Scientist: The target is small ribosomal subunit protein bS6 from Bacillota: MAEVKHSYETVFIVSMNQGEEGIAALVTKFKDLIAAHGTVESVDEWGKRRLAYPIAKQAEGYYTLINFQSNPEFTAELDRIYKITDGILRSLIIKKDERKLKPQKAEEKAPAAEAAQASEEAPEAAE

The starting minibinder is: SNYYYYFNEEQREAIERAIEIVDNFMEILSRSTLERALRVLKRYARYSSVIRRYYRKLKRYLQ

Predicted structure:
């Protein structure tokens, strides 16, 4: 079966407590991991930036953006590795779209959410 | 916020991803990614003031 490859952007925030060498090691780790499973298109180190809210009592983090191509199965593995790697405060993997990609599975309206809220909100009228 | 109890898992993941984009990655990610996040926030903004606030912030950024 032909292998399907897609373009992705991934962004991750490394804790400043890793220190300069630890930050470089983590950036290199993920660059090499992605290169082993796909094609790295670009690596943009945005560096130290203020967080929108403190994470692990830190006000800043080291931001890196990587654009790459890979099969979709690798993105699940990349996400798992981010989540078990000490020093990664936040991460995202986004499928890039030169045309709008829409969720295609049971794209439910939000009926369960409305039903749950409605049932929670309307009990007092029962007298 | 309490919206976790009103959406199925797929909806929650999409909303949380969009919020994270606005909170931490708005200046870094591609415009097409930001526009997709905006549509998610728009879809659910009527159900939560928190989601509506993120929708307005991202919409203003993209204008």
């Amino acid at each position: 079966m032909a292998e399907v490859k897609h373009s992705y952007e991934t962004v991750f925030i490394v804790s400043m407590n890793q220190g300069e060498e630890g930050i470089a090691a983590l950036v290199t780790k993920f660059k090499d991991l992605i290169a082993a499973h796909g094609t790295v298109e670009s690596v943009d180190e945005w560096g130290k930036r203020r967080l929108a809210y403190p994470i692990a009592k830190q006000a800043e983090g080291y931001y890196t953006l990587i654009n790459f191509q890979s099969n979709p199965e690798f993105t699940a593995e990349l996400d798992r590795i981010y989540k078990i790697t000490d020093g990664i405060l936040r991460s995202l993997i986004i499928k890039k779209d030169e045309r709008k990609l829409k969720p295609q599975k049971a794209e439910e309206k939000a009926p369960a959410a409305e039903a749950a809220q409605a049932s929670e909100e309307a009990p007092e009228a029962a007298e | 916020s309490n919206y976790y109890y009103y959406f199925n898992e797929e909806q929650r993941e999409a909303i949380e991803r969009a919020i994270e984009i606005v909170d931490n990655f708005m200046e870094i990610l591609s415009r097409s990614t930001l526009e997709r996040a905006l549509r998610v926030l728009k879809r659910y903004a009527r159900y939560s003031s928190v989601i509506r606030r993120y929708y307005r912030k991202l919409k203003r950024y993209l204008q």

Colleague: The structures and binding effects, however plausible, are all computed rather than measured.

Scientist: Round one changes the binder's Tyr6 to Phe and Glu10 to Tyr. Neither has a steady target contact. What's your verdict?

Colleague: Neutral; predicted binding is flat. Neither replacement finds a partner, though the pose shifts and the binder's Leu29 reaches target Ile94. The starting design remains the running best.

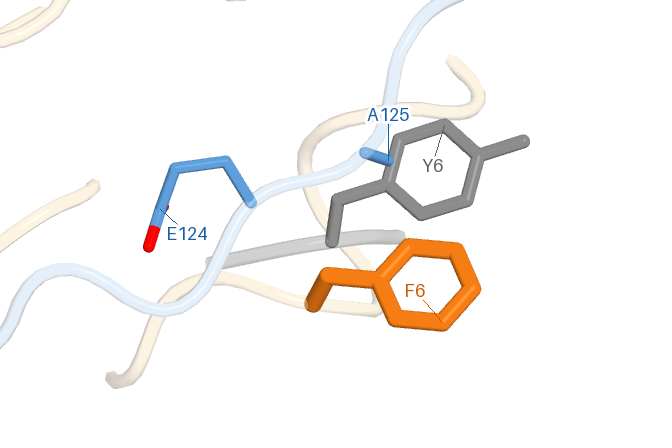
Tyr6 to Phe near target Glu124 and Ala125, with the old side chain overlaid in gray, the new one orange and target residues blue. The close-ups each come from a single predicted structure, whose polar contacts are dashed; some don't hold up in repeat predictions, and the text doesn't count them.

Scientist: Next, Ile21 to Arg and Ser30 to Tyr. Ile21 grazes target Leu92 and Ile94, while Ser30 hydrogen-bonds to target Glu9 through backbone and side chain. Characterise the effect.

Colleague: Unfavourable: predicted binding suffers badly, and no reliable pose emerges. Tyrosine may be too bulky to replace serine's bond, or arginine's charge may sit poorly beside hydrophobic residues. Both edits are dropped.

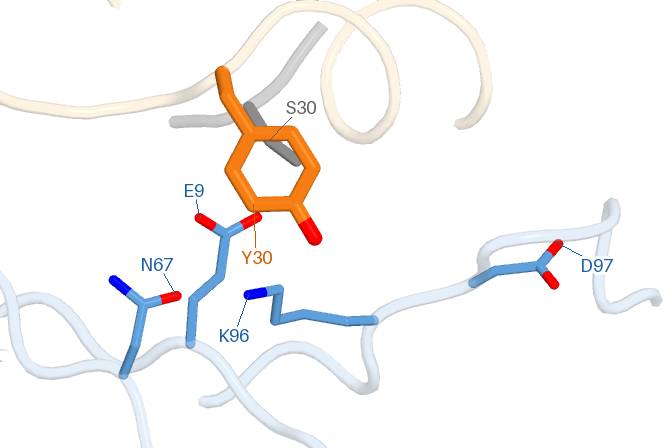
Ser30 to Tyr, overlaid on the earlier pose near target Glu9 and Asn67.

Scientist: Now Tyr6 to Phe with Leu29 to His. Tyr6 has no lasting contact; Leu29 rests against target Glu9 and Val11. Which direction does binding move?

Colleague: Sharply downward in the prediction, with no dependable pose, so we keep neither. Phe6 was tolerated in round one, which casts suspicion on histidine, a polar ring where a greasy side chain met valine.

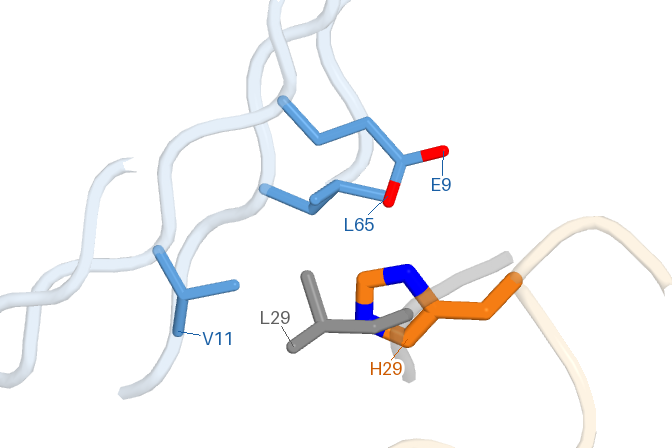
Leu29 to His, with target Glu9, Val11 and Leu65.

Scientist: Take Glu20 to Trp and Arg36 to Glu. On the target, Glu20 forms a salt bridge with Arg90, hydrogen-bonds to Tyr53 and touches Leu92; Arg36 bonds to the Lys95 backbone. What happens to the bound state?

Colleague: It's predicted to be destabilised, so the running best stands. In a shifted pose, Trp20 keeps the Tyr53 bond and lies against Arg90 and Leu92, but cannot form a salt bridge. Glu36 holds nothing steadily. Either loss could be responsible.

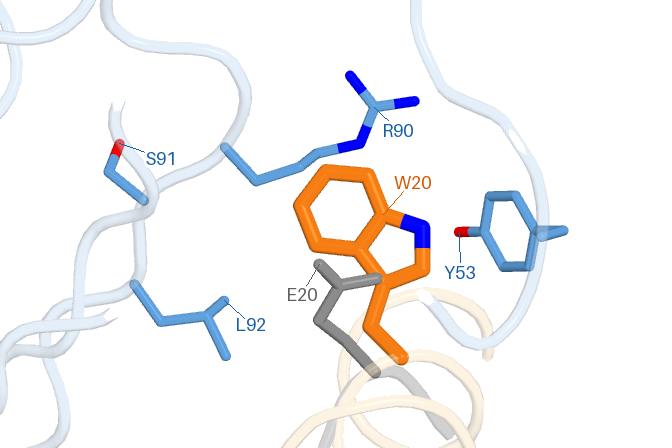
Glu20 to Trp, with target Tyr53, Arg90 and Leu92.

Scientist: Is Leu29 to Glu alone, at that contact with target Glu9 and Val11, expected to enhance or reduce affinity?

Colleague: Expected to reduce it greatly, leaving no trustworthy pose. A carboxylate would probably repel Glu9 and cover Val11 poorly. Like the histidine variant, it suggests this loop position needs a hydrophobic residue. Leucine stays.

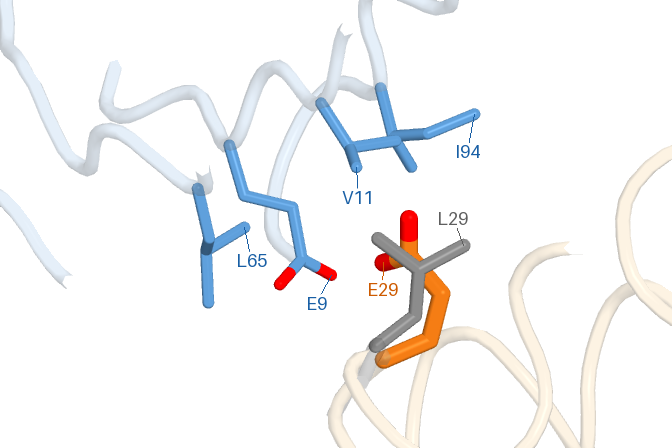
Leu29 to Glu, overlaid on the earlier pose near target Glu9, Val11 and Leu65.

Scientist: I'd welcome your opinion on Tyr6 to Leu with Arg36 to Asp. Tyr6 is unengaged, and Arg36 has its bond to the backbone of target Lys95. Up or down?

Colleague: Predicted affinity goes up, making this the running best. Leu6 has no steady partner, but Asp36 forms a salt bridge with target Lys100. The pose shifts, bringing binder Arg17 against target Leu92 and binder Phe25 against target Arg90. The bridge may help, but the earlier Glu36 made none, and neither edit is tested alone.

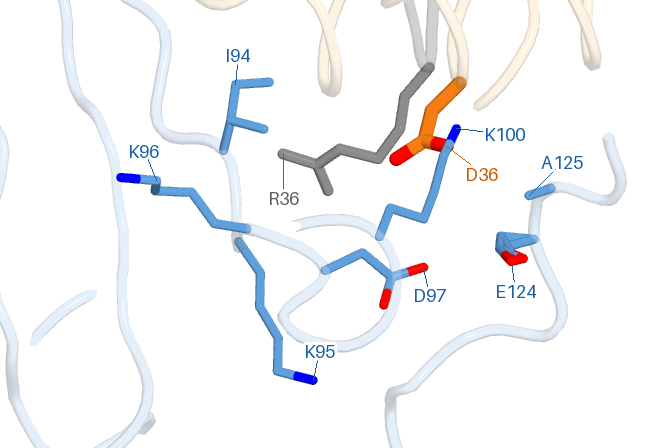
Arg36 to Asp, with target Lys95, Asp97 and Lys100.

Scientist: What verdict would you give Tyr47 to Trp? That tyrosine, in the second helix, makes no steady target contact.

Colleague: Unfavourable; predicted binding goes down, and tyrosine stays. Trp47 meets Pro123 near the target's C-terminus, but the pose moves and the binder's Asp36 loses target Lys100. The new contact may not repay that loss.

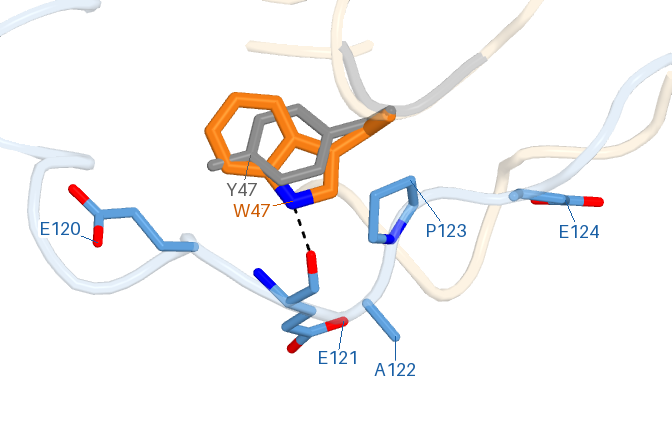
Tyr47 to Trp, with the old side chain overlaid, near target Ala122, Pro123 and Glu124.

Scientist: Characterise Ile28 to Leu. This loop isoleucine nestles against target Val11, Trp46, Tyr63 and Leu65.

Colleague: Strongly unfavourable: predicted binding suffers, and no convincing pose remains. Leucine is the same size but branches farther from the backbone, so this hydrophobic patch probably selects for shape. Isoleucine is retained.

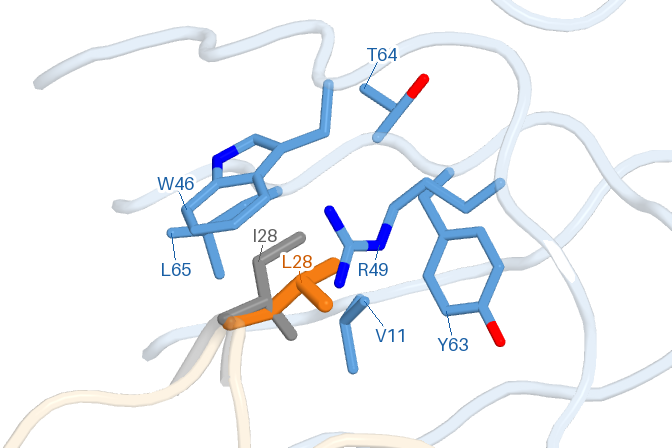
Ile28 to Leu, overlaid on the earlier pose among target Val11, Trp46, Tyr63 and Leu65.

Scientist: Which way does binding move with Glu27 to Gln and Asp36 to Tyr? They currently form salt bridges with target Arg49 and Lys100, respectively.

Colleague: Steeply downward, by prediction, without a reliable pose. Neutral replacements forfeit both bridges, a plausible cause, though I can't divide the blame. Neither carries forward.

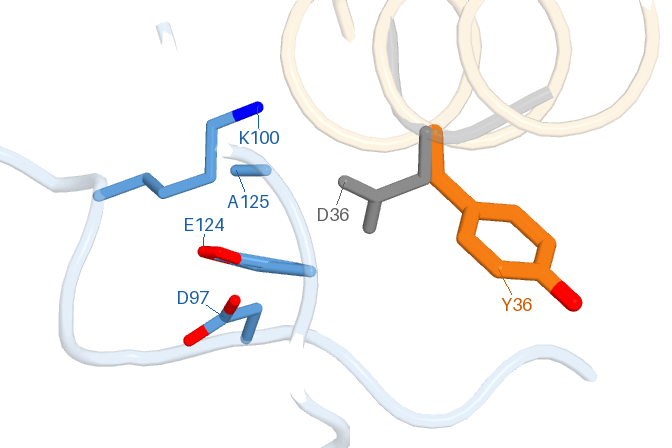
Asp36 to Tyr, overlaid on the earlier pose near target Asp97 and Lys100.

Scientist: Consider Asn24 to Glu and Arg39 to Lys. Asn24 hydrogen-bonds to target Tyr53; Arg39 has no regular partner. How is the bound state affected?

Colleague: The model has it severely destabilised, with no credible pose, and both are discarded. Lysine preserves the charge at 39, so I suspect the new acid at 24, though it isn't isolated.

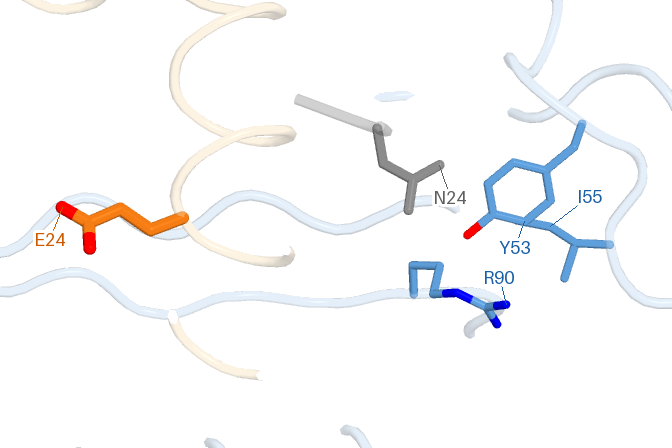
Asn24 to Glu, overlaid on the earlier pose near target Tyr53, Ile55 and Arg90.

Scientist: Now Asn24 to Phe and Asp36 to Arg, changing the partners of target Tyr53 and Lys100. Expected to be enhancing or reducing?

Colleague: Expected to enhance affinity, and this becomes the running best. With a shift in pose, Phe24 settles against target Ile13, Leu51, Tyr53 and Ile55, and gains a backbone hydrogen bond to target Tyr63. Arg36 regains the backbone of target Lys95. Covering that hydrophobic patch plausibly helps, and might explain why glutamate fared poorly, but the gain belongs to the pair.

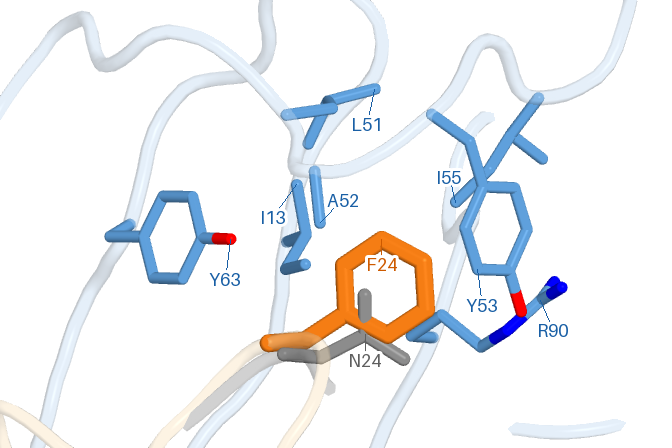
Asn24 to Phe, with target Ile13, Leu51, Tyr53, Ile55 and Tyr63.

Scientist: Does Lys59 to Glu push affinity up or down? That third-helix lysine has no steady contact with the target.

Colleague: Up, in the prediction, so Glu59 joins the running best. The pose shifts, but glutamate finds no partner either. The contacts don't explain this gain.

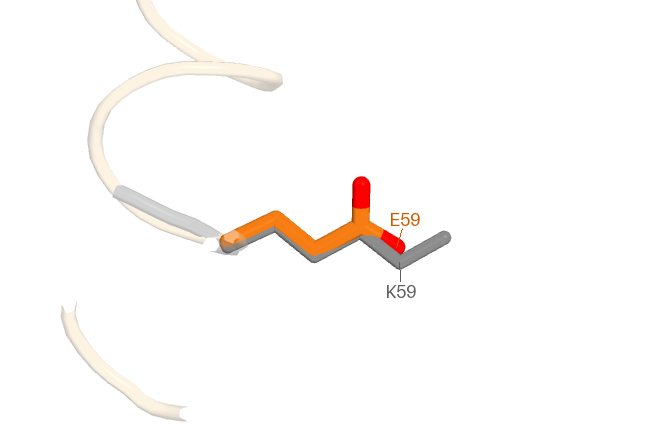
Lys59 to Glu, with the old side chain overlaid and no target residue close enough to draw.

Scientist: Your verdict on Arg17 to Val? The arginine now only brushes target Leu92.

Colleague: Neutral; computed binding is about level. Valine sits more fully against Leu92 in a shifted pose, but that small hydrophobic contact apparently adds little. Arg17 stays.

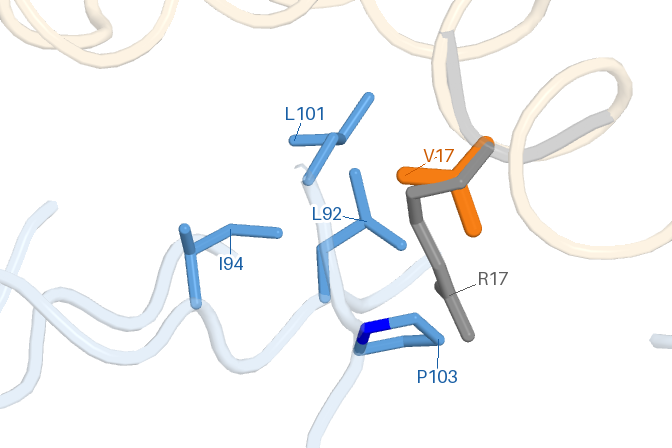
Arg17 to Val, with the old side chain overlaid, near target Leu92 and Ile94.

Scientist: Characterise Ala18 to Leu with Phe25 to Tyr. Ala18 has no steady contact, while Phe25 lies against target Val11, Ile13, Tyr63 and Leu92.

Colleague: Very unfavourable: predicted binding suffers and no pose is dependable. Burying tyrosine's hydroxyl on that hydrophobic surface could be costly, although the bulkier Leu18 may also matter. Both are dropped.

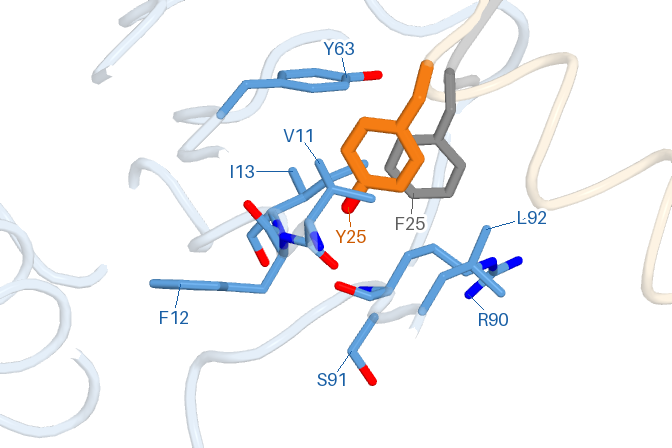
Phe25 to Tyr, overlaid on the earlier pose among target Val11, Ile13, Tyr63 and Leu92.

Scientist: Which direction with Phe24 to His? The phenylalanine covers target Ile13, Leu51, Tyr53 and Ile55, with a backbone bond to Tyr63.

Colleague: Far downward, as modelled. Histidine touches target Ile13, Tyr53 and Arg90 and hydrogen-bonds to Tyr53, but loses Leu51, Ile55 and the Tyr63 bond. As the pose shifts, binder Glu20 trades its bridge to target Arg90 for contact with Leu92. This lone edit suggests that Phe24's hydrophobic coverage matters, and we keep it.

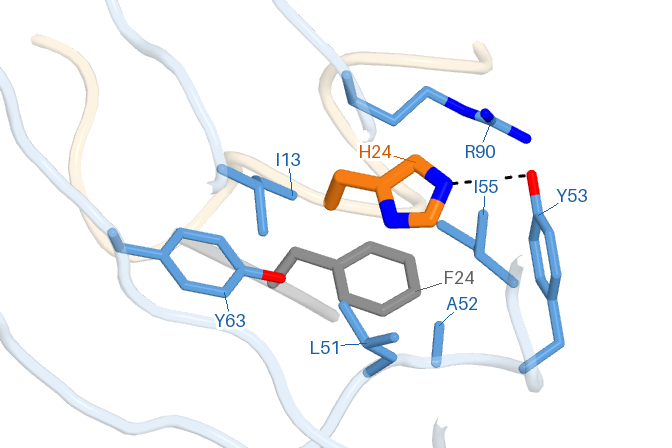
Phe24 to His, with target Ile13, Leu51, Tyr53, Ile55 and Arg90.

Scientist: How do Ala18 to Glu and Ile21 to Leu affect the bound state? Ala18 is unengaged, and Ile21 lightly touches target Leu92 and Ile94.

Colleague: It's heavily destabilised in the prediction, and the binder adopts a different pose. Glu18 just grazes target Tyr53, while Leu21 has no lasting contact. Such light contacts explain little; these residues might instead support the binder's own shape. The running best is unchanged.

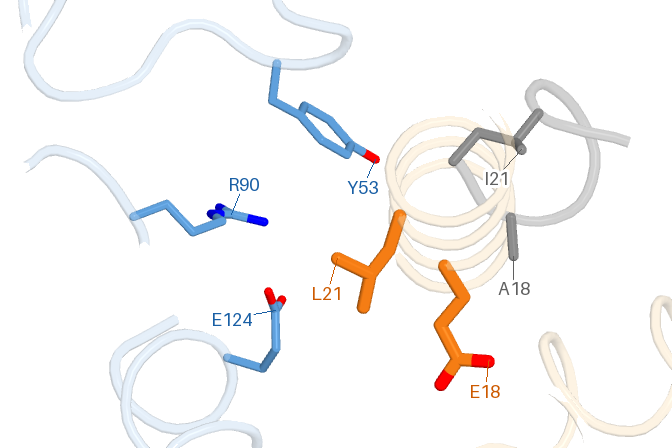
Ala18 to Glu and Ile21 to Leu, with the old side chains overlaid, near target Tyr53 and Arg90.

Scientist: Are Glu10 to Leu and Ala14 to Leu expected to enhance or reduce affinity? Both sit in the first helix without steady target contacts.

Colleague: Expected to do neither, so they aren't kept. Neither leucine engages the target. The pose shifts and binder Arg17 bonds to the backbone of target Ile93, with no evident benefit.

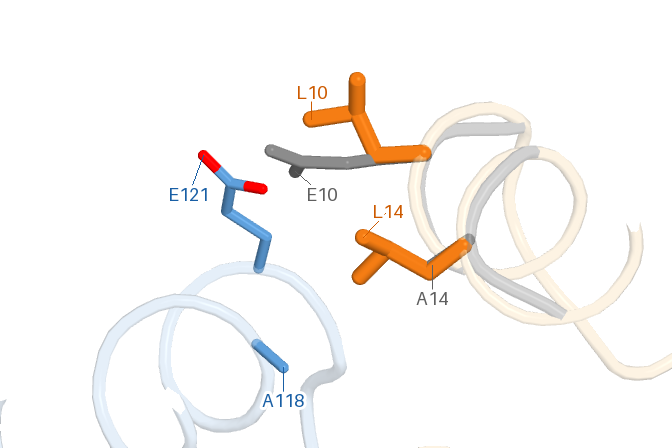
Glu10 to Leu and Ala14 to Leu, with the old side chains overlaid, near target Ala118 and Glu121.

Scientist: And your opinion on Glu10 to Asp alone, at that same unengaged position?

Colleague: Predicted affinity moves in neither direction, it seems. Aspartate finds no partner, just as tyrosine and leucine found none, so the position looks tolerant. Glu10 stays.

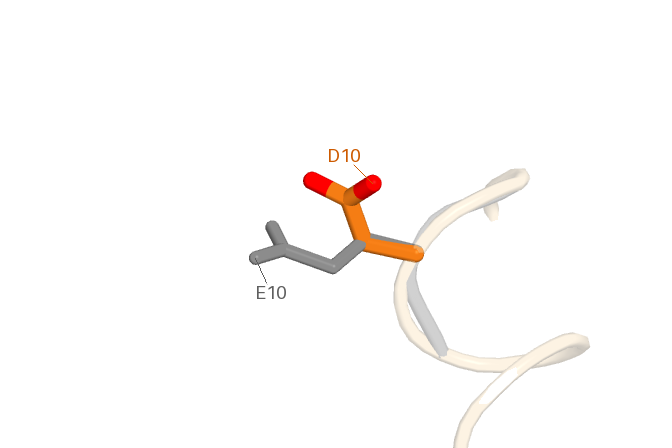
Glu10 to Asp, with the old side chain overlaid and no target residue close enough to draw.

Scientist: Which design is best overall?

Colleague: The one from round twelve, carrying Tyr6 to Leu, Asn24 to Phe and Lys59 to Glu, with the original Arg36 restored. It is predicted to bind far better than the start, and its interface is modelled with confidence: SNYYYLFNEEQREAIERAIEIVDFFMEILSRSTLERALRVLKRYARYSSVIRRYYRKLERYLQ

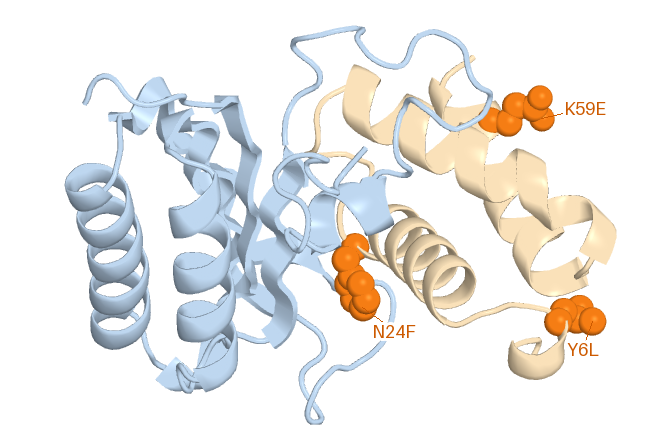
The final complex, with the target pale blue, the binder pale orange and side chains that differ from the start as orange spheres.

Scientist: So what does this target want from a binder?

Colleague: The predictions favor hydrophobic side chains of particular shapes at the end of the binder's first helix and in the following loop. Phe24 covers target Ile13, Leu51, Tyr53 and Ile55; Phe25 covers target Val11, Ile13, Tyr63 and Leu92; Ile28 meets target Trp46, Tyr63 and Leu65; and Leu29 meets target Glu9 and Val11.

Around them, the favored design has acids at binder positions 20 and 27 for target Arg90 and Arg49, small hydroxyl side chains at 30 and 33 for target Glu9, and Arg36 for the backbone of target Lys95. Support for these is less direct, since none is edited alone. Glu59 is favored for reasons the contacts don't reveal.

The predictions argue against polar or charged replacements at binder positions 24 and 29, leucine at 28 and tryptophan at 47. Paired edits also suggest caution about a hydroxyl at 25, bulk at 30, removing the flanking acids, or disturbing Ala18 and Ile21.